# Side-chain recognition at the surface of RecQ-mediated genome instability protein 2

A tryptophan sits on a strand of RecQ-mediated genome instability protein 2 from Araneoidea, at a site bordered by an N-terminal loop and a C-terminal helix bearing two phenylalanines. This was the target for a 79-residue minibinder. None of the binders was made or assayed, and all structures and effects on binding are predictions.

Target sequence: MSLCEKPARKLFINQCTKLVSEGLTANKHRSWTFLHKSQKYPAELIWIQGNIVNVSESQNSFMINDGTGIAVIASANKAPGYGAWITNGQYIMVIGEVLTTESSIEVRALKLTKLSDLNAESLWKLEVKDFWNFLEES

Starting binder: MSEVERRLRELFDKYLGPGYTEEDLRRLLRELRRMAEGDEEIARAIARAAREAKRRVPRKAILKKYYRLQIIEQKFLVD

Here is the predicted structure of the unmutated complex.
């Protein structure tokens, strides 16, 4: 059975420009890889965090800004964690699938989590670095 | 040490190691969901424990354990 849970790649939004579409998999999902230090890593799921900056009128999508860039978060209303707490300025976690990186970074939401800990943003910078350092050395 | 923390260590030790199967991961996730049912404090404890355990995975260790701990972190992270 295919495991539905896969490790998400922790990324800053500007690093999403390094994602490369590899076409469709056997399951008809778009396949993405992340190029890091000349090696390709499967990036079927990504983990990004940022502040909400533009909630659509329908509230089905919004944008987040992590200081390195802006990503559009699609299908937010269908993801676990969606709720009335989704407001401009709120710091959040998004686990999702990349839809496109061409004109903008767009991500289909698979899980949303509000992050109220005042240290969450500064810790995220360390978590992204630690994630890739571990993968480089293994 | 709290009973939750003790139980989490036991579950991680039981199901996270070299040679364990995908079925072992599913069983672990089922147990963790049962523990956290309706209780965000327990879910937060699970995510914290997974994050801490992930930081202790030795460098040259098999990525399988690191990835399984991150999957647990992803699923149980709450505010």
């Amino acid at each position: 059975m295919s495991l539905c849970e896969k490790p998400a790649r922790k990324l800053f939004i500007n690093q999403c420009t390094k994602l490369v579409s590899e076409g469709l998999t056997a399951n008809k999902h778009r396949s993405w890889t992340f190029l890091h230090k000349s090696q390709k890593y499967p990036a079927e799921l990504i983990w990004i965090q940022g502040n909400i900056v533009n909630v659509s009128e329908s509230q089905n999508s919004f944008m987040i800004n992590d200081g390195t860039g802006i990503a559009v978060i699609a299908s937010a209303n269908k993801a676990p964690g969606y709720g009335a707490w989704i407001t401009n300025g709120q710091y959040i976690m998004v686990i999702g699938e990349v839809l496109t990186t061409e004109s903008s970074i767009e991500v289909r939401a698979l899980k949303l989590t509000k992050l109220s800990d005042l240290n969450a943003e500064s810790l995220w910078k360390l978590e992204v670095k630690d994630f890739w350092n571990f993968l480089e050395e293994s | 040490m709290s009973e939750v923390e003790r139980r989490l260590r036991e579950l991680f030790d039981k199901y996270l190691g070299p040679g364990y199967t995908e079925e072992d991961l599913r069983r672990l996730l089922r147990e963790l969901r049962r523990m956290a049912e309706g209780d965000e404090e327990i879910a937060r404890a699970i995510a914290r424990a997974a994050r801490e355990a992930k930081r202790r995975v030795p460098r040259k260790a098999i990525l399988k354990k690191y990835y399984r701990l991150q999957i647990i972190e992803q699923k149980f992270l709450v505010d």

Each trial altered the template, meaning the best binder so far, and was compared with it. Replaced residues belong to the binder, and the partners they touch belong to the target.

## Trial 1: Ser63 and Ile66

Serine went in place of Leu63, a loop residue touching the target's Phe134 and Ser138, and isoleucine in place of Tyr66, which lay against Phe131 and Phe134 from the binder's helix 4. The pair ranked far worse, with no reliable binding geometry. Both smaller side chains probably left the phenylalanines less covered.

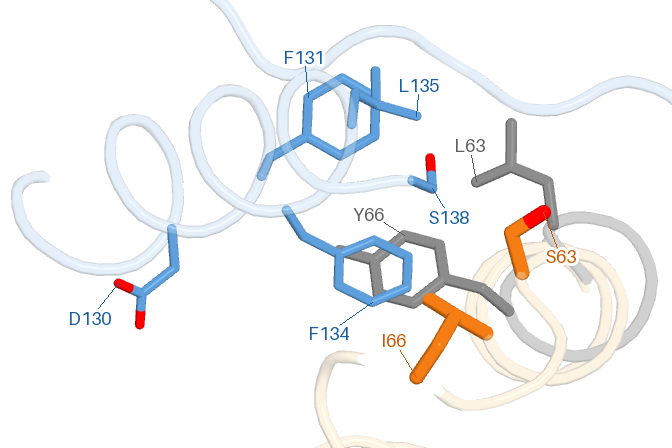
Serine in place of Leu63 and isoleucine in place of Tyr66 near the target's Phe131, Phe134 and Ser138, with old side chains gray, new ones orange and target residues blue. Throughout, dashed lines are the polar contacts of just the one model drawn; only those that persist from model to model count as bonds in the text.

## Trial 2: Phe66 and Tyr75

Phenylalanine in place of Tyr66 removed a hydroxyl beside the same two rings. Tyrosine went in place of Lys75, in helix 4, whose backbone hydrogen-bonded to the target's Lys111. The calculation favored this design, which became the template. Phe66 retained both aromatic partners, while Tyr75 kept the backbone bond and reached Cys4, plausibly improving the hold on the N-terminal loop.

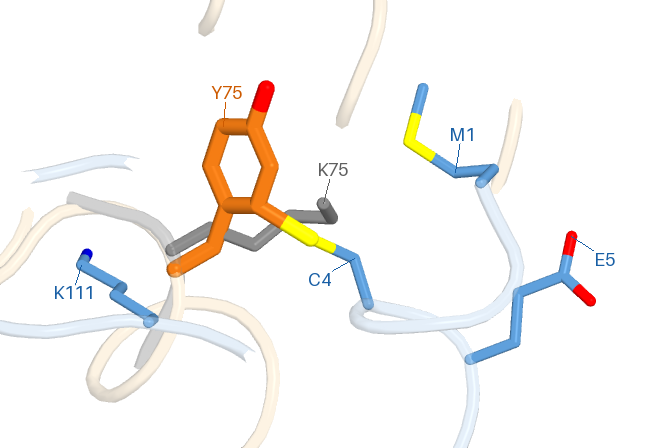
Tyrosine in place of Lys75, with the target's Met1, Cys4, Glu5 and Lys111.

## Trial 3: Leu66 and Leu73

Leucine was put in place of both Phe66, against the target's phenylalanines, and Glu73, which touched its central tryptophan, Trp47, near the like-charged Glu127. Binding was predicted to weaken greatly, and the binder's placement became uncertain. Lost aromatic contact may have contributed, though either replacement could have been responsible.

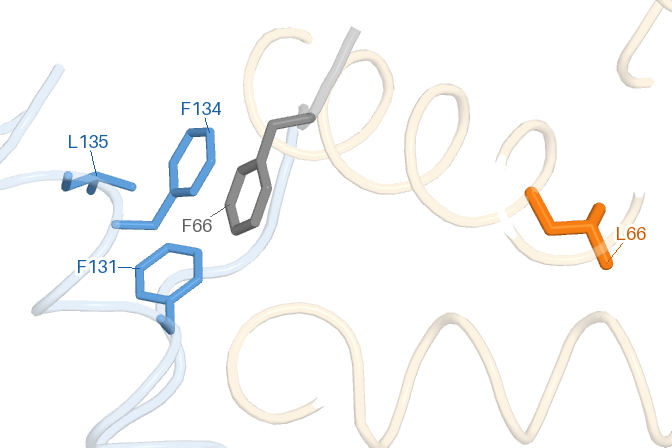
Leucine in place of Phe66, overlaid on the earlier pose beside the target's Phe131, Phe134 and Leu135.

## Trial 4: Phe57 and Met75

Phenylalanine in place of Val57 enlarged a loop residue touching the target's Phe134, while methionine in place of Tyr75 removed the ring beside Cys4. The calculation strongly disfavored the pair and yielded no dependable complex. Crowding at one position or poorer coverage at the other was possible.

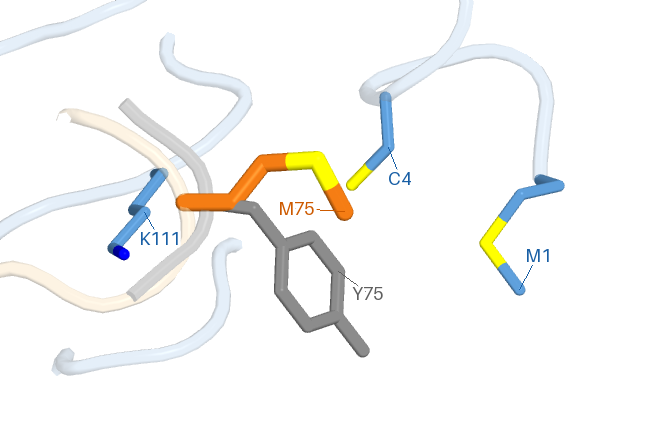
Methionine in place of Tyr75, overlaid on the earlier pose beside the target's Met1, Cys4 and Lys111.

## Trial 5: Trp74

Tryptophan went in place of Gln74, a helix 4 residue that hydrogen-bonded to the target backbone at Leu3, Lys6 and Ala8 and touched Trp47 and Ile95. It ranked far worse, without a credible docking arrangement. A bulky indole presumably could not reproduce the bonds of an amide, which both donates and accepts them.

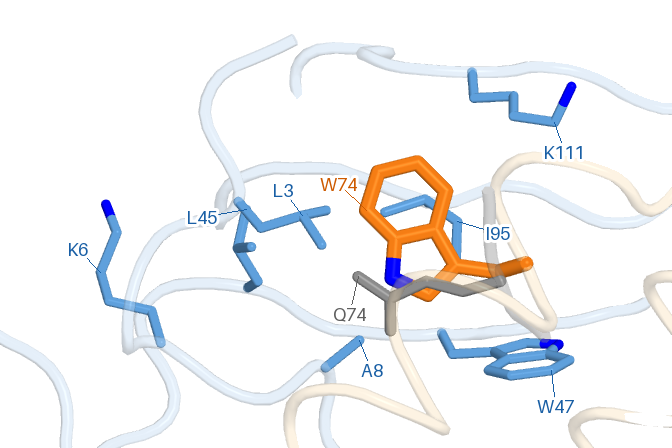
Tryptophan in place of Gln74, with the target's Leu3, Lys6, Ala8, Trp47 and Ile95.

## Trial 6: Pro67 and Asp77

Proline went in place of Tyr67, which touched the target's Pro7 and Leu135 and hydrogen-bonded to Arg9. Aspartate went in place of Leu77, a loop residue resting on Trp47 and Met93. Predicted binding fell sharply, and no trustworthy placement emerged. Proline could have disrupted helix 4, and a carboxylate likely suited the nonpolar patch poorly.

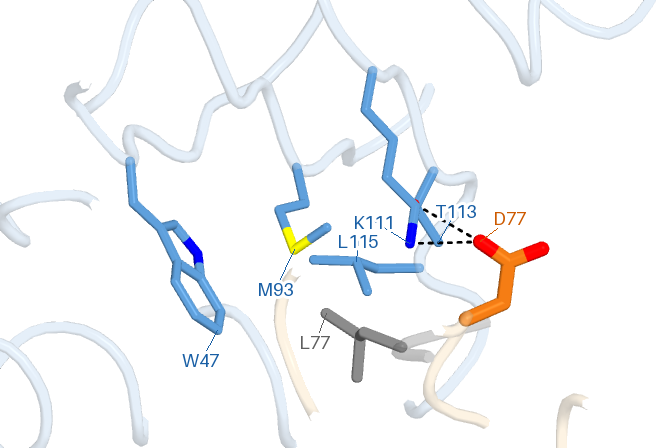
Aspartate in place of Leu77, with the target's Trp47, Met93 and Lys111.

## Trial 7: Tyr66 and Asn79

Tyrosine in place of Phe66 restored the hydroxyl near the target's phenylalanines. Asparagine went in place of the terminal Asp79, which touched Lys114 and Leu115 and hydrogen-bonded to the side chain and backbone of Ser116. The design ranked worse. Tyr66 kept its partners, but Asn79 shifted to Trp85 and the Lys114 backbone, suggesting a cost for abandoning Ser116.

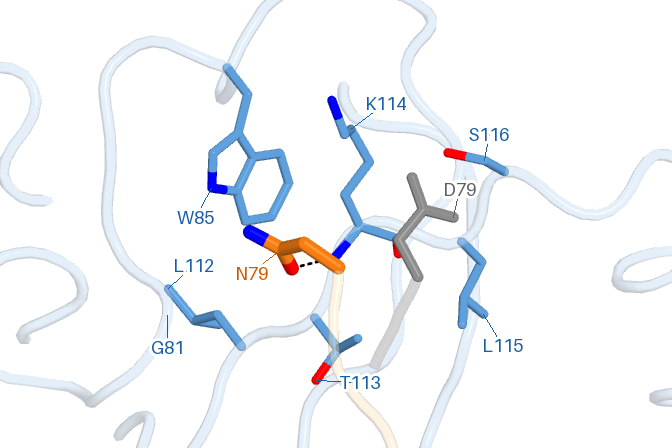
Asparagine in place of Asp79, with the target's Trp85, Lys114, Leu115 and Ser116.

## Trial 8: Tyr66

Tyrosine in place of Phe66, against the target's Phe131 and Phe134, was next tried alone. Predicted binding was essentially unchanged, and the template stood. The ring kept both contacts and added Leu135. Since the hydroxyl seemed to matter little, Tyr75 probably explained the gain in trial 2, and Asn79 the loss in trial 7.

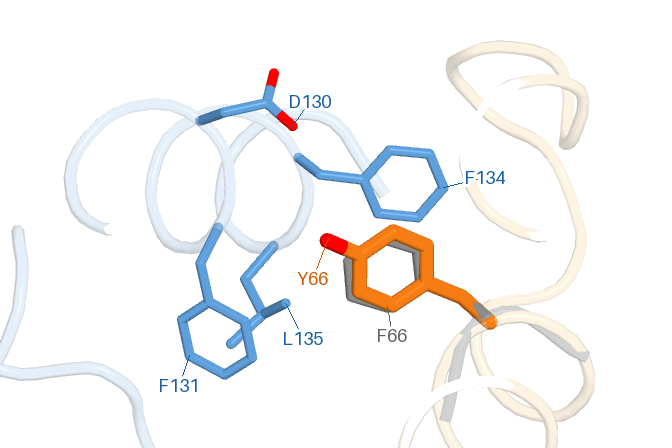
Tyrosine in place of Phe66, with the target's Phe131, Phe134 and Leu135.

## Trial 9: Ala54 and Glu77

Alanine in place of Lys54 removed a helix 3 charge near the target's Lys10, and glutamate went in place of Leu77, on Trp47 and Met93. The combination was heavily disfavored, leaving the binding mode unresolved. Relieving a repulsion seemed unlikely to hurt, so suspicion fell on the acid at the nonpolar patch.

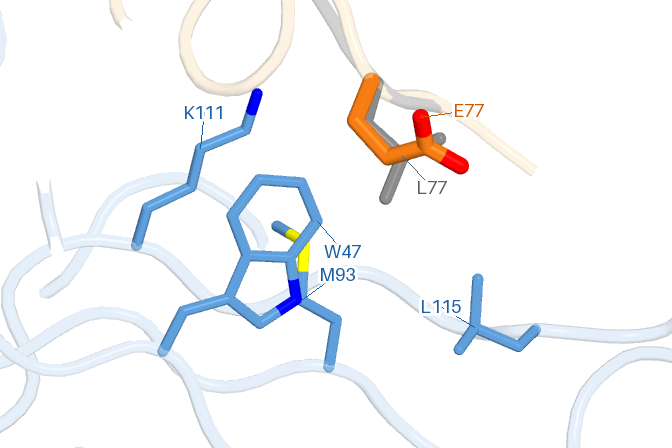
Glutamate in place of Leu77, with the target's Trp47, Met93 and Leu115.

## Trial 10: Glu70

Glutamate went in place of Gln70, in helix 4, which touched the target's Pro7, Trp47 and Phe131 and hydrogen-bonded to the Ala8 backbone. This ranked far worse and gave no convincing complex. Despite its similar shape, glutamate lacks the amide's hydrogen-bond donor and probably brought an unwelcome charge among the rings.

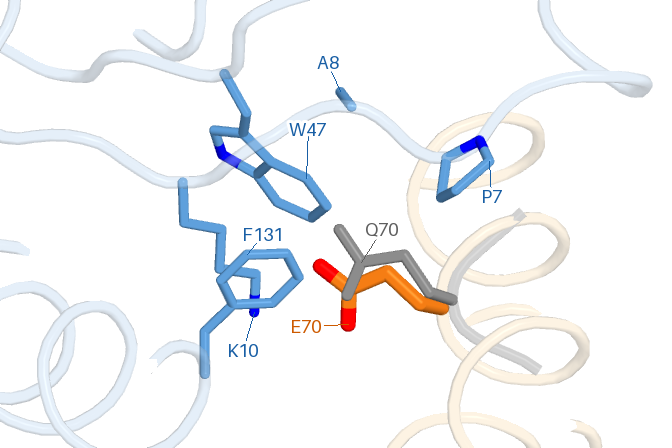
Glutamate in place of Gln70, with the target's Pro7, Ala8, Trp47 and Phe131.

## Trial 11: Tyr76 and Met77

Tyrosine went in place of Phe76, which only grazed the target's Lys111, and methionine in place of Leu77, on Trp47 and Met93. The replacements were predicted to weaken binding. Tyr76 stayed peripheral, and Met77 kept both partners while adding a backbone bond to Thr113. The binder's Arg51 approached the like-charged Lys10, but the contacts offered no clear explanation.

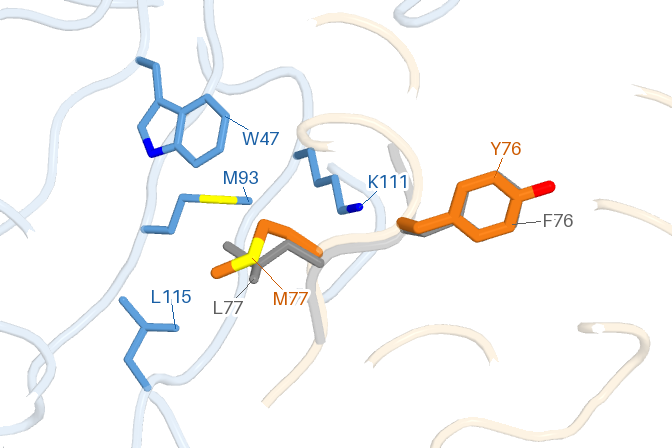
Tyrosine in place of Phe76 and methionine in place of Leu77, with the target's Trp47, Met93 and Lys111.

## Trial 12: Asp67 and Phe77

Aspartate went in place of Tyr67, the hydrogen-bond partner of the target's Arg9, and phenylalanine in place of Leu77, on Trp47 and Met93. The pair ranked better and became the template. Asp67 formed a salt bridge with Arg9, and Phe77 extended its contacts to Thr113 and Leu115. The binder's Arg55 also engaged Asp130 and Phe134, as Val57 and Leu63 left the latter. Charge pairing and fuller nonpolar coverage may both have helped.

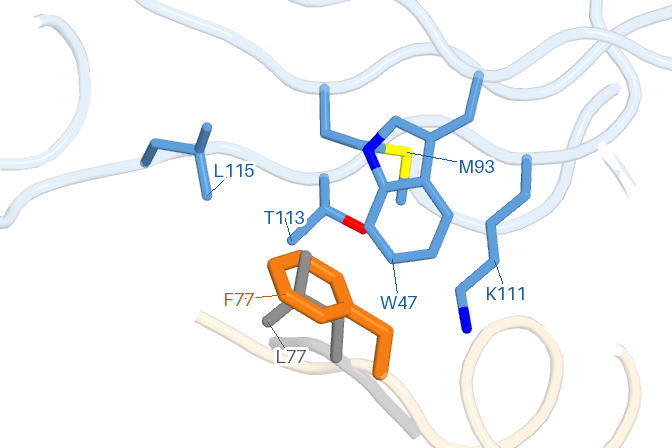
Phenylalanine in place of Leu77, with the target's Trp47, Met93, Thr113 and Leu115.

## Trial 13: Gly71 and Arg74

Glycine went in place of Ile71, which lay along the target's Cys4, Lys6 and Pro7, and arginine in place of Gln74, with its network of backbone bonds. The calculation strongly disfavored them and could not place the binder reliably. Glycine probably loosened helix 4, while arginine may have been too long for the glutamine's niche.

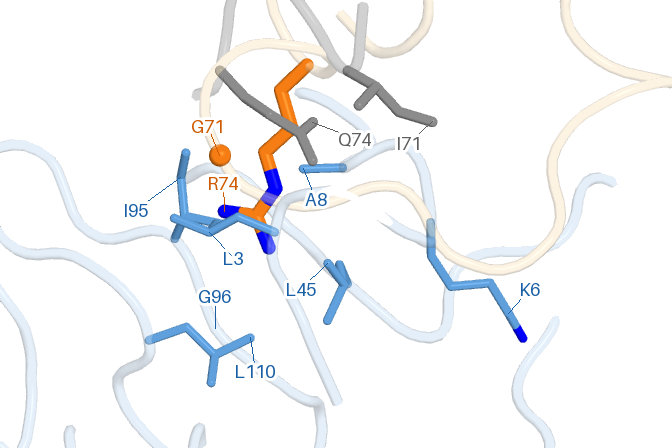
Glycine in place of Ile71 and arginine in place of Gln74, overlaid on the earlier pose beside the target's Leu3, Lys6 and Ala8.

## Trial 14: Asp73 and Leu77

Aspartate went in place of Glu73, which now paired with the target's Lys10 beside Trp47, and leucine in place of Phe77, on the patch from Trp47 to Leu115. Binding was predicted to weaken greatly. Asp73 kept the salt bridge, but Leu77 fell short of Leu115, and some contacts with Phe134 and Leu135 were lost or rearranged. These modest shifts did not fully explain so large a drop.

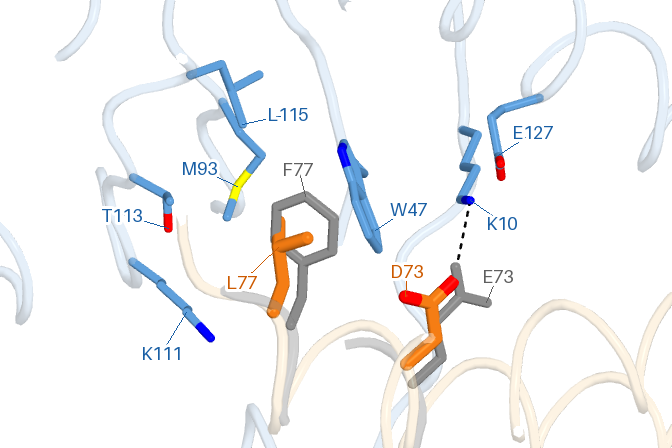
Aspartate in place of Glu73 and leucine in place of Phe77, with the target's Lys10, Trp47, Met93 and Leu115.

## Trial 15: His77 and Tyr79

Histidine went in place of Phe77, on that same patch, and tyrosine in place of Asp79, bonded to the target's Ser116. The design ranked far worse. His77 lost Leu115, Tyr79 touched only Asp117, and the binder's Arg59 lost its salt bridge to Glu137. A more polar ring and the missing Ser116 bonds were both plausible causes.

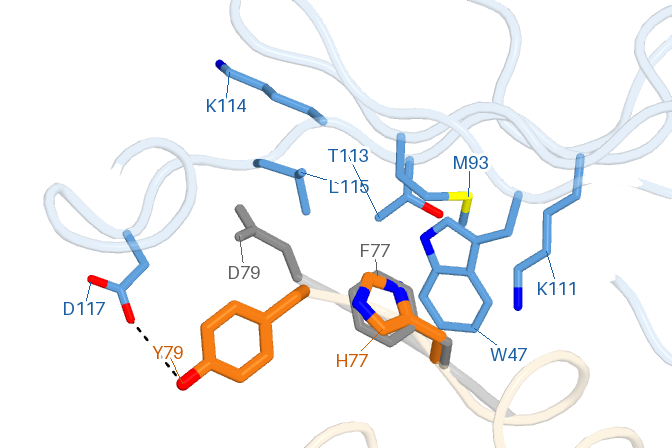
Histidine in place of Phe77 and tyrosine in place of Asp79, with the target's Trp47, Met93, Leu115 and Asp117.

## Trial 16: Leu55 and Glu67

Leucine went in place of Arg55, which reached the target's Asp130 and Phe134 from helix 3, and glutamate in place of Asp67, paired with Arg9. The calculation disfavored the result. Glu67 preserved its salt bridge, whereas Leu55 merely brushed Asp130, making the loss of the arginine's contacts the likelier cause.

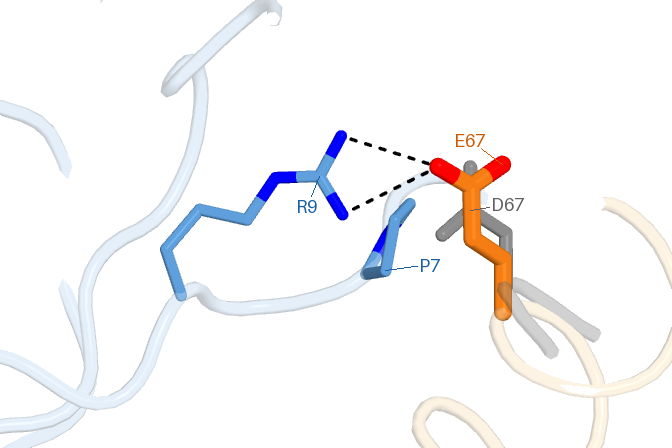
Glutamate in place of Asp67, with the target's Pro7 and Arg9.

## Trial 17: Arg63

Arginine went in place of Leu63, which by now touched only the target's Leu135. It was predicted to strengthen binding and was carried forward. Arg63 hydrogen-bonded to Gln39 and lay against Tyr41, its length and polar tip apparently recruiting a strand that leucine had not reached.

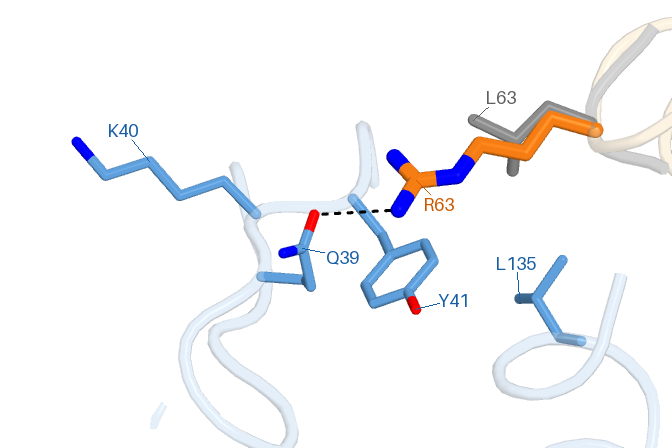
Arginine in place of Leu63, with the target's Gln39, Tyr41 and Leu135.

## Trial 18: Leu55 and Tyr71

Leucine in place of Arg55, the partner of the target's Asp130 and Phe134, was combined with tyrosine in place of Ile71, along Cys4, Lys6 and Pro7. This ranked worse. Leu55 retained Phe134 without the salt bridge, Tyr71 touched only Glu5, and the binder's Gln74 and Tyr75 lost contacts with Leu3. The larger ring may have unsettled the loop, though neither replacement was isolated.

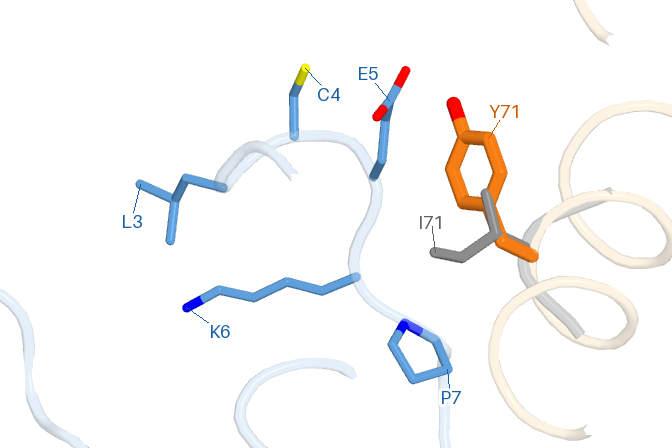
Tyrosine in place of Ile71, with the target's Leu3 through Pro7.

## What the target asks of a binder

The best design came from trial 17 and ranked far better than the start, with a confidently modelled interface. It carried the replacements Arg63, Phe66, Asp67, Tyr75 and Phe77.

Final binder: MSEVERRLRELFDKYLGPGYTEEDLRRLLRELRRMAEGDEEIARAIARAAREAKRRVPRKAIRKKFDRLQIIEQYFFVD

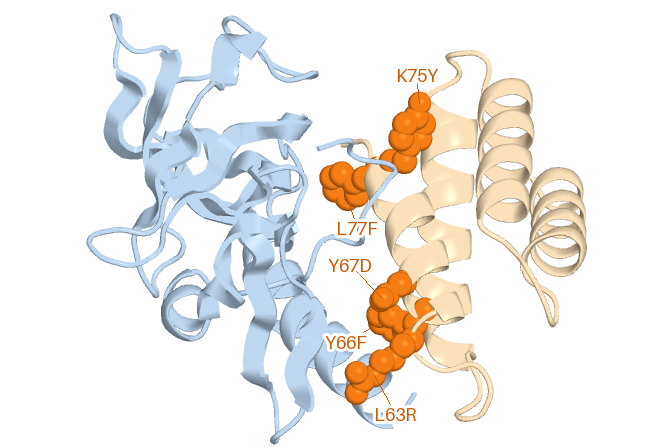
The final complex, with the target pale blue, the binder pale orange and side chains differing from the start as orange spheres.

The predictions favored an interface carried by helix 4 and the binder's tail. At its center, glutamines at 70 and 74 bonded to the backbone of the target's N-terminal loop. Around them, the calculation preferred phenylalanine or tyrosine at 66 against the target's phenylalanines, isoleucine at 71 and tyrosine at 75 along the loop, and phenylalanine at 77 over Trp47, Met93 and Leu115.

The favored polar pairings joined the binder's Arg55 to the target's Asp130, Arg63 to Gln39, Asp67 to Arg9, Glu73 to Lys10 and Asp79 to Ser116.

The clearest things to avoid were an acid at 70 and a bulky ring at 74, each strongly disfavored alone. Paired replacements argued less directly against aliphatic residues at 66, polar or acidic ones at 77, proline or glycine within helix 4, and the loss of Arg55 or Asp79.